# Side-chain requirements at a helix-and-strand surface of a Leisingera hydrolase

The surface covered by the binder comprised a helix, the strands beside it and nearby loops, presenting both hydrophobic side chains and arginines. It belonged to an alpha/beta hydrolase from an unclassified Leisingera, and the sequence used may represent only one domain. All structures and changes in binding described here were computational predictions, not experimental observations.

Target sequence: MSKINTQQSISDWRILSELQGIPRASQFVMMGGEVRLVRGEQTAAPECRWLVQLHGFSARGATLRDALDSWIVIAGLSPFGMP

Starting binder sequence: NLAIAKILSEMVEELEAARGASAEEKIKVLDKIFRRIIKRLKKKTKISESEFEEMRREAIEEFREEAEKGGKIDIDEMILAVLKFLKKIFKKAQ

The predicted pose of the binder on its target:
């Protein structure tokens, strides 16, 4: 099992926190982030169709913006203290 | 990164304008966006023109295959395709 790089996670979180919207999305994927649409075609709830993952944190949202906002919050709750 | 942000902002408007278009027309819109991205990034990377063309063709084919699985091509699927293309370029540039 690979160890999560805490230093890299803190640095990336800080950069992403200072971006919004489309620049945040593009930077997220350039850092190696995974971005997907959940494909439950018969019953997919539109409020949760986006899934984003980076550095062991995952978040969902109805829009890409919502999913990334949630990722920022979740990663920011890390016990290692973000500046 | 301002250049990329500008392209992506224009992308959203173009994708919205294509909302009612056929699947083939939507693929053409994506291809146009991919070419615009390449034009802006070619001076900022060491990726050759032929490598960019290969990545563009692969990204279009991946989108076509994924769209056939899902059955619908909406704006979210097109946004995802552009983000995947950007990720492919930046992995190659490293």
């Amino acid at each position: 099992m690979s160890k999560i790089n805490t230093q890299q996670s803190i640095s990336d979180w800080r950069i992403l926190s200072e971006l919004q919207g489309i620049p945040r999305a593009s930077q997220f994927v350039m850092m190696g982030g995974e971005v997907r649409l959940v494909r439950g075609e018969q019953t997919a709830a539109p409020e949760c169709r986006w899934l984003v993952q980076l550095h062991g944190f995952s978040a969902r949202g109805a829009t890409l913006r919502d999913a990334l906002d949630s990722w920022i919050v979740i990663a920011g709750l890390s016990p290692f203290g973000m500046p | 990164n301002l250049a990329i942000a500008k392209i992506l902002s224009e992308m959203v408007e173009e994708l919205e304008a294509a909302r009612g278009a056929s699947a083939e027309e939507k693929i053409k819109v994506l291809d146009k966006i991919f070419r615009r991205i390449i034009k802006r990034l070619k001076k900022k990377t060491k990726i050759s023109e032929s490598e960019f063309e290969e990545m563009r063709r692969e990204a279009i084919e991946e989108f076509r295959e994924e769209a056939e699985k899902g059955g619908k091509i909406d704006i979210d699927e097109m946004i995802l395709a552009v983000l995947k293309f950007l990720k492919k370029i930046f992995k190659k540039a490293q």

The starting design was a four-helix minibinder of 94 residues. Its first helix met target I22 and P23, while its fourth ran from target W50 and L37 to V29 and M30. A script chose the swaps, and each candidate was built on and compared with the reference, meaning the best design up to that point.

## Contacts along the first and fourth helices

The first candidate changed L to I at position 8, V to A at position 12 and I to V at position 79. Binder L8 had rested on target I22, V12 had grazed it, and I79 had lain against target W50. The model suggested that these swaps left affinity far lower than before. No reliable pose emerged. Reshaping or shortening several hydrophobic side chains together may have loosened the fit.

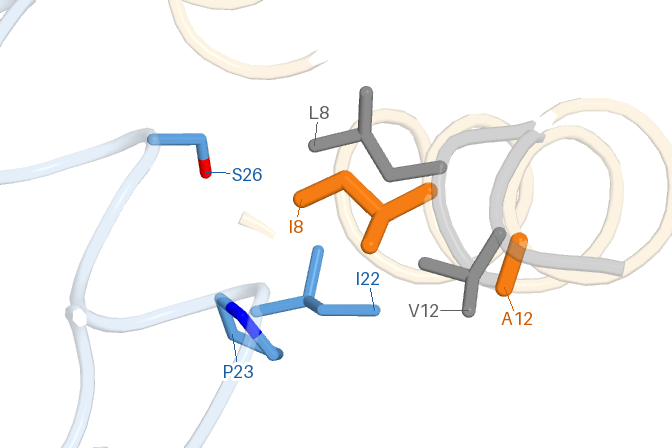
L to I at position 8 and V to A at position 12, overlaid on the reference pose near target I22, P23 and S26, with old side chains gray, new ones orange and target residues blue. Throughout, dashed lines are the polar contacts of just the one model drawn; only those that persist from model to model count as bonds in the text.

The next swap was F to A at position 90, where the ring had lain against target M30. Compared with the reference, it produced tighter predicted binding, and this candidate became the reference. Alanine still touched M30, and binder K87 gained contact with target G33. A large ring was apparently unnecessary, although the contacts did not explain the gain.

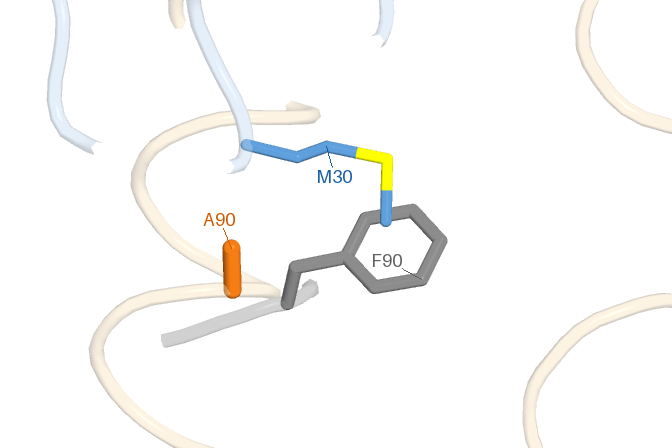
F to A at position 90, beside target M30.

Another candidate changed L to T at position 83, L to Q at position 86 and K to V at position 87. Both leucines had contacted target V29, while the lysine had hydrogen-bonded to the backbone of target G32 and G33 and paired with E34. The predicted result was a large loss, with no dependable pose. Polar side chains probably suited V29 poorly, though the lysine's removal could also have contributed.

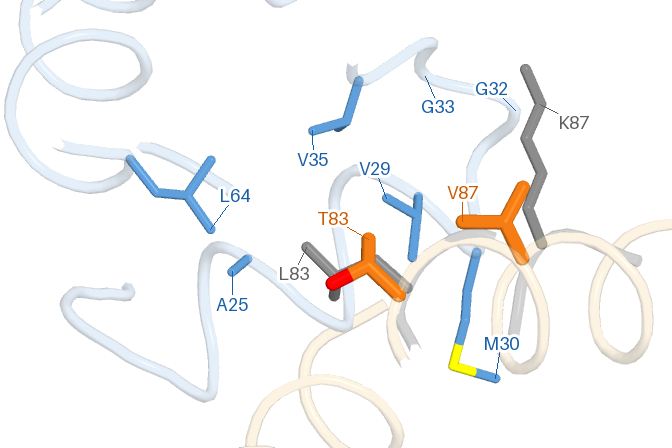
K to V at position 87 and L to T at position 83, overlaid on the reference pose near target A25, V29, G32, G33 and V35.

## The strands and their flanking arginines

E to D at position 77 was paired with I to A at position 79. The glutamate had lain against target L37 and R39, forming a salt bridge with the latter, and the isoleucine had touched target W50. The model suggested lower affinity than before. Aspartate kept the salt bridge but not the packing, and alanine no longer reached the target, so the shorter side chains probably covered too little surface.

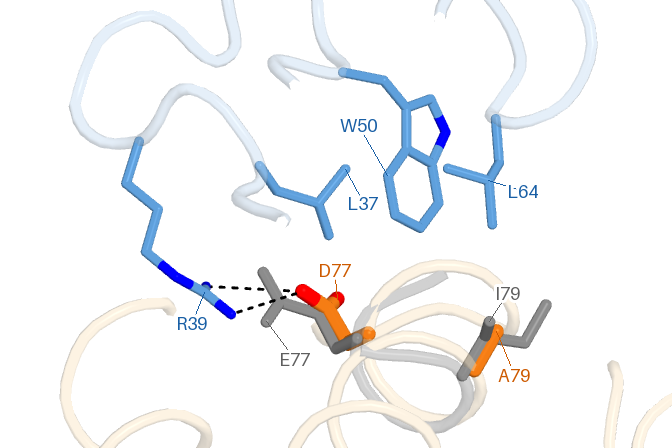
E to D at position 77 and I to A at position 79, near target L37, R39 and W50.

The following candidate changed L to E at position 80 and K to G at position 87. The leucine had sat against target V35, L37 and W50, and the lysine had engaged target G32, G33 and E34. Predicted binding was tighter, and both swaps were carried forward. Binder E80 lay against target R36, L37 and W50, hydrogen-bonded to the L37 backbone and formed a salt bridge with R39, while binder E77 switched from R39 to target R49. G87 merely brushed target V29. Glutamate plausibly suited a strand edge, its methylene groups packing while its carboxylate found polar partners, but neither swap was tested alone.

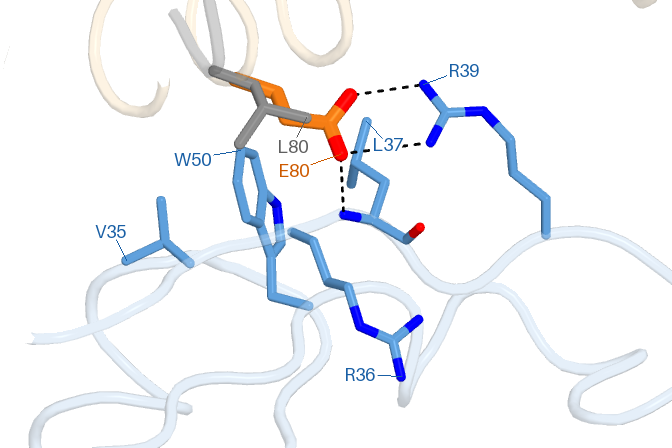
L to E at position 80, among target V35, R36, L37, R39 and W50.

## The target helix and the neighbouring strand

A to R at position 5 was combined with F to L at position 85. The alanine had touched target P23, whereas the phenylalanine had made no steady contact. The computed call was a loss. Arginine reached target L19, P23 and M30 and hydrogen-bonded to Q27, but binder E66 and E77 lost their salt bridges to target R39 and R49. Gains on the helix may therefore have come at the expense of the arginine pairings, or the swap at position 85 may have disturbed the binder itself.

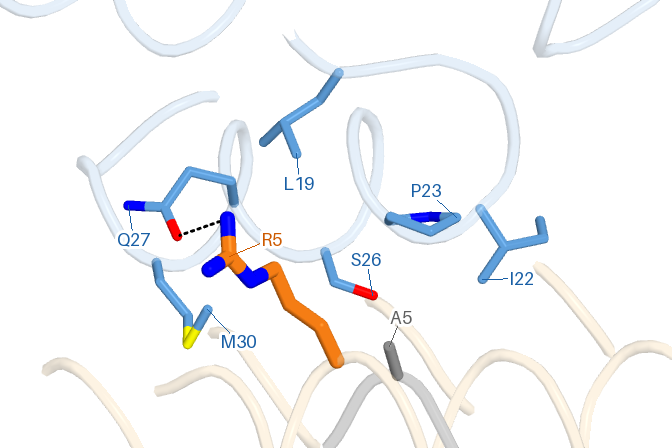
A to R at position 5, near target L19, P23, Q27 and M30.

The next candidate changed L to M at position 8, I to L at position 37 and A to Y at position 90. Binder L8 had contacted target I22 and S26, A90 had touched target M30, and binder I37 had lacked a target partner. The model suggested higher affinity, and this became the reference. M8 only grazed its partners, binder L37 made no contact and Y90 lay on M30. Binder V12 settled against target I22 and L83 against target A25, while I79 left target W50 and the E66 and E77 salt bridges lapsed. Better seating along the target helix was a possible cause, attributable to no single swap.

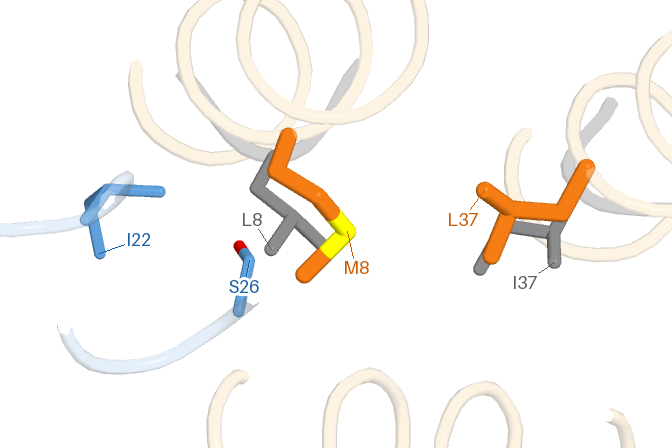
L to M at position 8 and I to L at position 37, with target I22 and S26.

K to E at position 84 was tried with Y to L at position 90. The lysine had lain against target R36, close to the like-charged R39, and the tyrosine against target M30. Predicted binding was far looser than for the reference. L90 retained M30, but E84 made no steady contact and binder L83 lost target V35. Adding an acid near arginines thus brought no new pairing, and the helix may have shifted away from the strand.

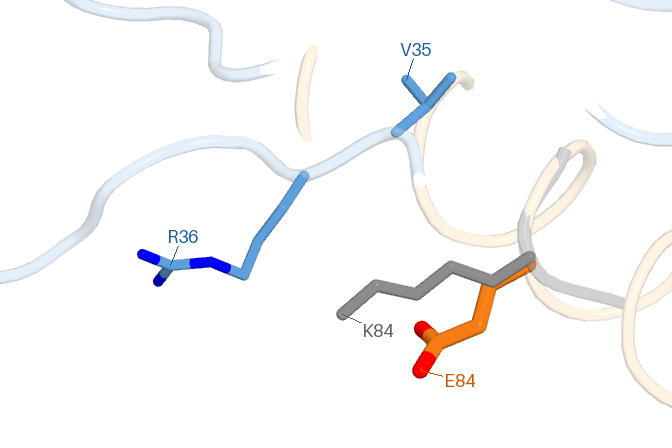
K to E at position 84, near target V35 and R36.

A further candidate changed S to T at position 9, R to F at position 40 and Y to F at position 90. The serine had skimmed target I22 and P23, the arginine had made no steady contact, and the tyrosine had rested on target M30. The computed call was essentially no change. Contacts were preserved, suggesting that the tyrosine hydroxyl contributed little.

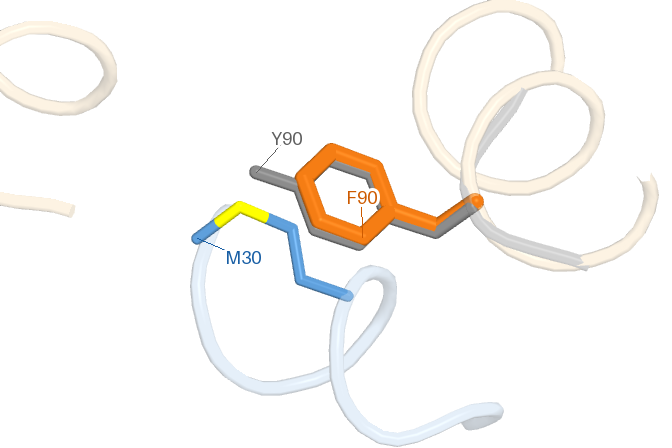
Y to F at position 90, beside target M30.

I to V at position 4, D to A at position 76 and E to Q at position 80 were then combined. The isoleucine had grazed target M30, and both acids had contacted target L37 and W50, with D76 pairing with target R49 and E80 with R39. The model suggested lower affinity. A76 and Q80 kept their packing, and Q80 the backbone hydrogen bond, but both salt bridges vanished. V4 lost M30, and binder K84 lost target R36. The missing charges were the likeliest cause.

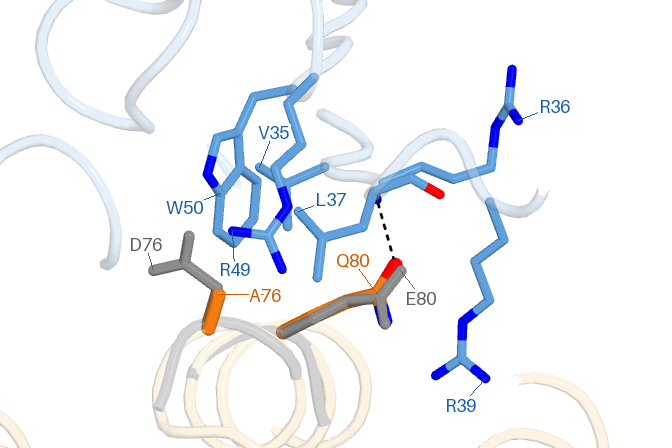
E to Q at position 80 and D to A at position 76, near target L37, R39, R49 and W50.

## The rim, the binder scaffold and the fourth helix

E to A at position 61 altered a third-helix residue with no steady target contact. Predicted binding was about equivalent, and the reference stood. Alanine likewise made no contact, and small shifts elsewhere, including binder K84 leaving target R36, apparently mattered little.

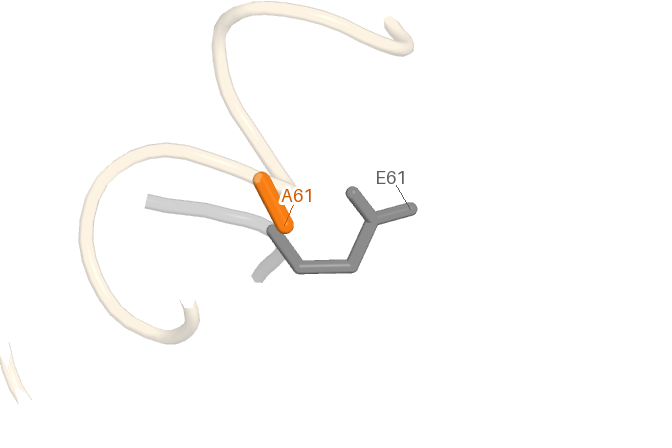
E to A at position 61, with no target residue close enough to show.

The next candidate changed V to L at position 29, D to E at position 74 and Y to F at position 90. Binder V29 had lacked a target partner, D74 had paired with target R49, and Y90 had touched target M30. The computed call was no real change. F90 kept M30, while L29 and E74 made no steady contact. Renewed salt bridges from binder E66 and E77 to target R39 and R49 may have compensated.

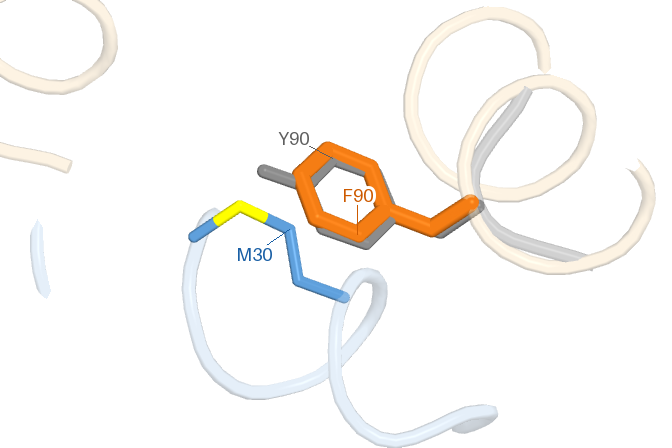
Y to F at position 90, against target M30.

S to T at position 9, V to L at position 29 and K to R at position 44 followed. Of these binder residues, only the serine had touched the target, lightly, at I22 and P23. The model suggested that affinity stayed about where it was. Threonine touched just as lightly and the other two remained out of contact, as might be expected of conservative swaps at peripheral sites.

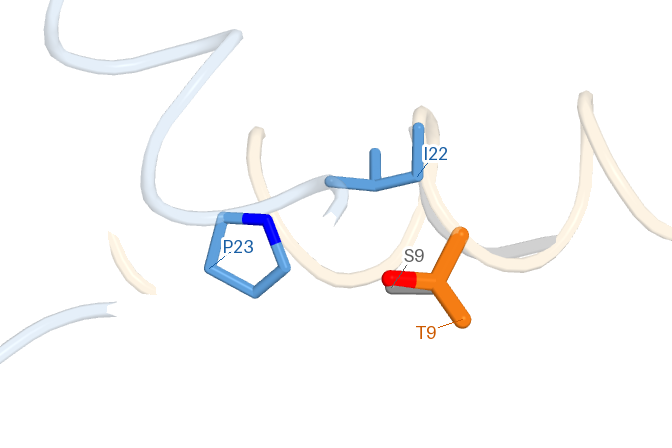
S to T at position 9, near target I22 and P23.

E to D at position 51 shortened a third-helix acid that had no target partner. Predicted binding matched the reference closely. Aspartate kept the charge and also stayed clear of the target.

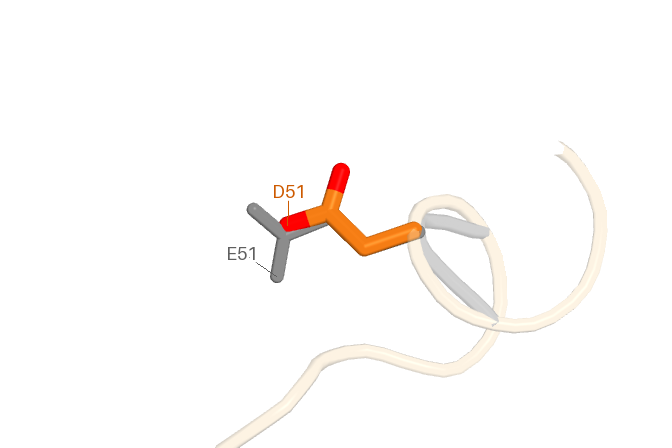
E to D at position 51, with no target residue nearby.

D to N at position 74 neutralised the loop residue that had paired with target R49. The computed call was little or no change. Asparagine made no steady contact, while binder E66 regained target R39. The bridge from position 74 seemed dispensable, perhaps because binder D76 also served R49.

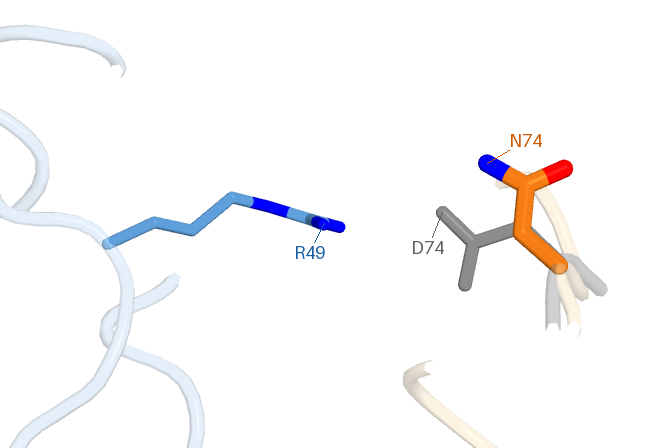
D to N at position 74, near target R49.

E to N at position 53 replaced another third-helix acid without a target partner. The model suggested that affinity remained about the same. Asparagine made no contact either, so this charge was probably irrelevant to recognition.

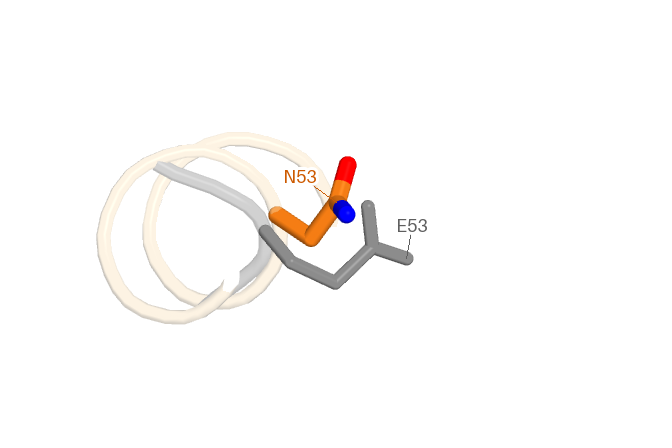
E to N at position 53, with no target residue in range.

Another candidate changed E to D at position 66, E to M at position 80 and L to D at position 83. Binder E66 had grazed target R39, E80 had bonded to R39 and the target L37 backbone, and L83 had nestled among target A25, V29 and V35. Predicted binding was far looser, and no credible pose was found. Methionine could not supply the polar bonds of glutamate, and aspartate placed a charge against a hydrophobic patch, either of which could have been costly.

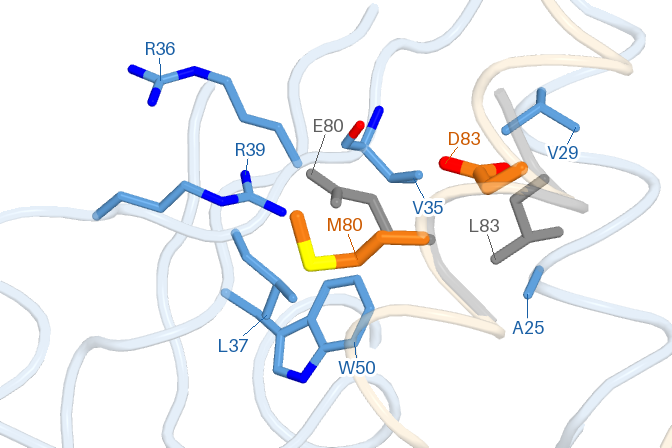
L to D at position 83 and E to M at position 80, overlaid on the reference pose near target A25, V29, V35, L37 and R39.

V to L at position 82 enlarged a fourth-helix residue with no steady target contact. The computed call was no appreciable change. Leucine also stayed off the target, and added contacts from binder M8, S9 and E77 brought no evident benefit.

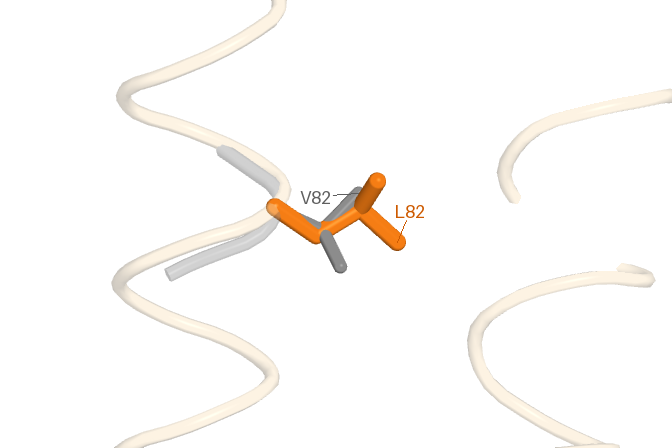
V to L at position 82, with no target residue close by.

L to H at position 86 replaced a side chain lying against target S26, V29 and M30. The model suggested that this left affinity far lower than before. Histidine kept those neighbours and hydrogen-bonded to S26, and binder E77 and I79 gained contacts, but L83 lost target V29 and V35, and K84 lost target R36. The rigid, polar ring probably fitted this largely hydrophobic site poorly and unseated the adjacent helical turn.

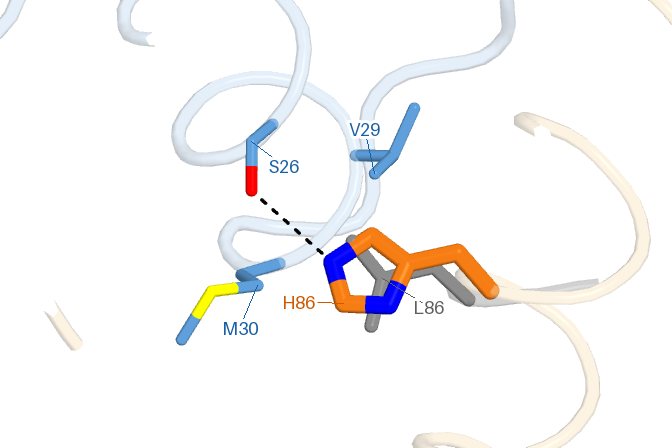
L to H at position 86, among target S26, V29 and M30.

## The interface as a whole

The best design was the candidate that introduced M8, L37 and Y90 into the binder, retaining the earlier E80 and G87. It was predicted to bind far better than the start, with a confidently modelled interface.

Final binder sequence: NLAIAKIMSEMVEELEAARGASAEEKIKVLDKIFRRLIKRLKKKTKISESEFEEMRREAIEEFREEAEKGGKIDIDEMIEAVLKFLGKIYKKAQ

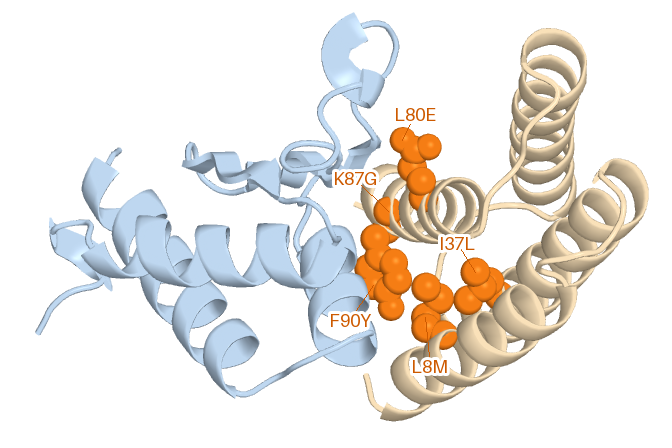
The final complex, with the target pale blue, the binder pale orange and side chains differing from the start as orange spheres.

The predictions favored a fourth helix that was hydrophobic where it crossed the target helix and acidic where it met the strands. Leucines at binder positions 83 and 86 covered target A25, S26, V29, M30 and V35. Every candidate placing a polar residue at either position suffered a large predicted loss, although only histidine at 86 was tested alone. Binder D76 and E80 combined packing on target L37 and W50 with salt bridges to R49 and R39, and E80 also bonded to the strand backbone.

Around this core, binder V12 rested on target I22, E77 on target L37, and either tyrosine or phenylalanine at position 90 on target M30. The charge at binder position 74 and the swaps tested at 51, 53, 61 and 82 mattered little. The predictions argued against polar groups on the hydrophobic patch and, less directly because those swaps came in combination, against neutralising positions 76 and 80, shortening 77 and 79, or placing an acid at 84.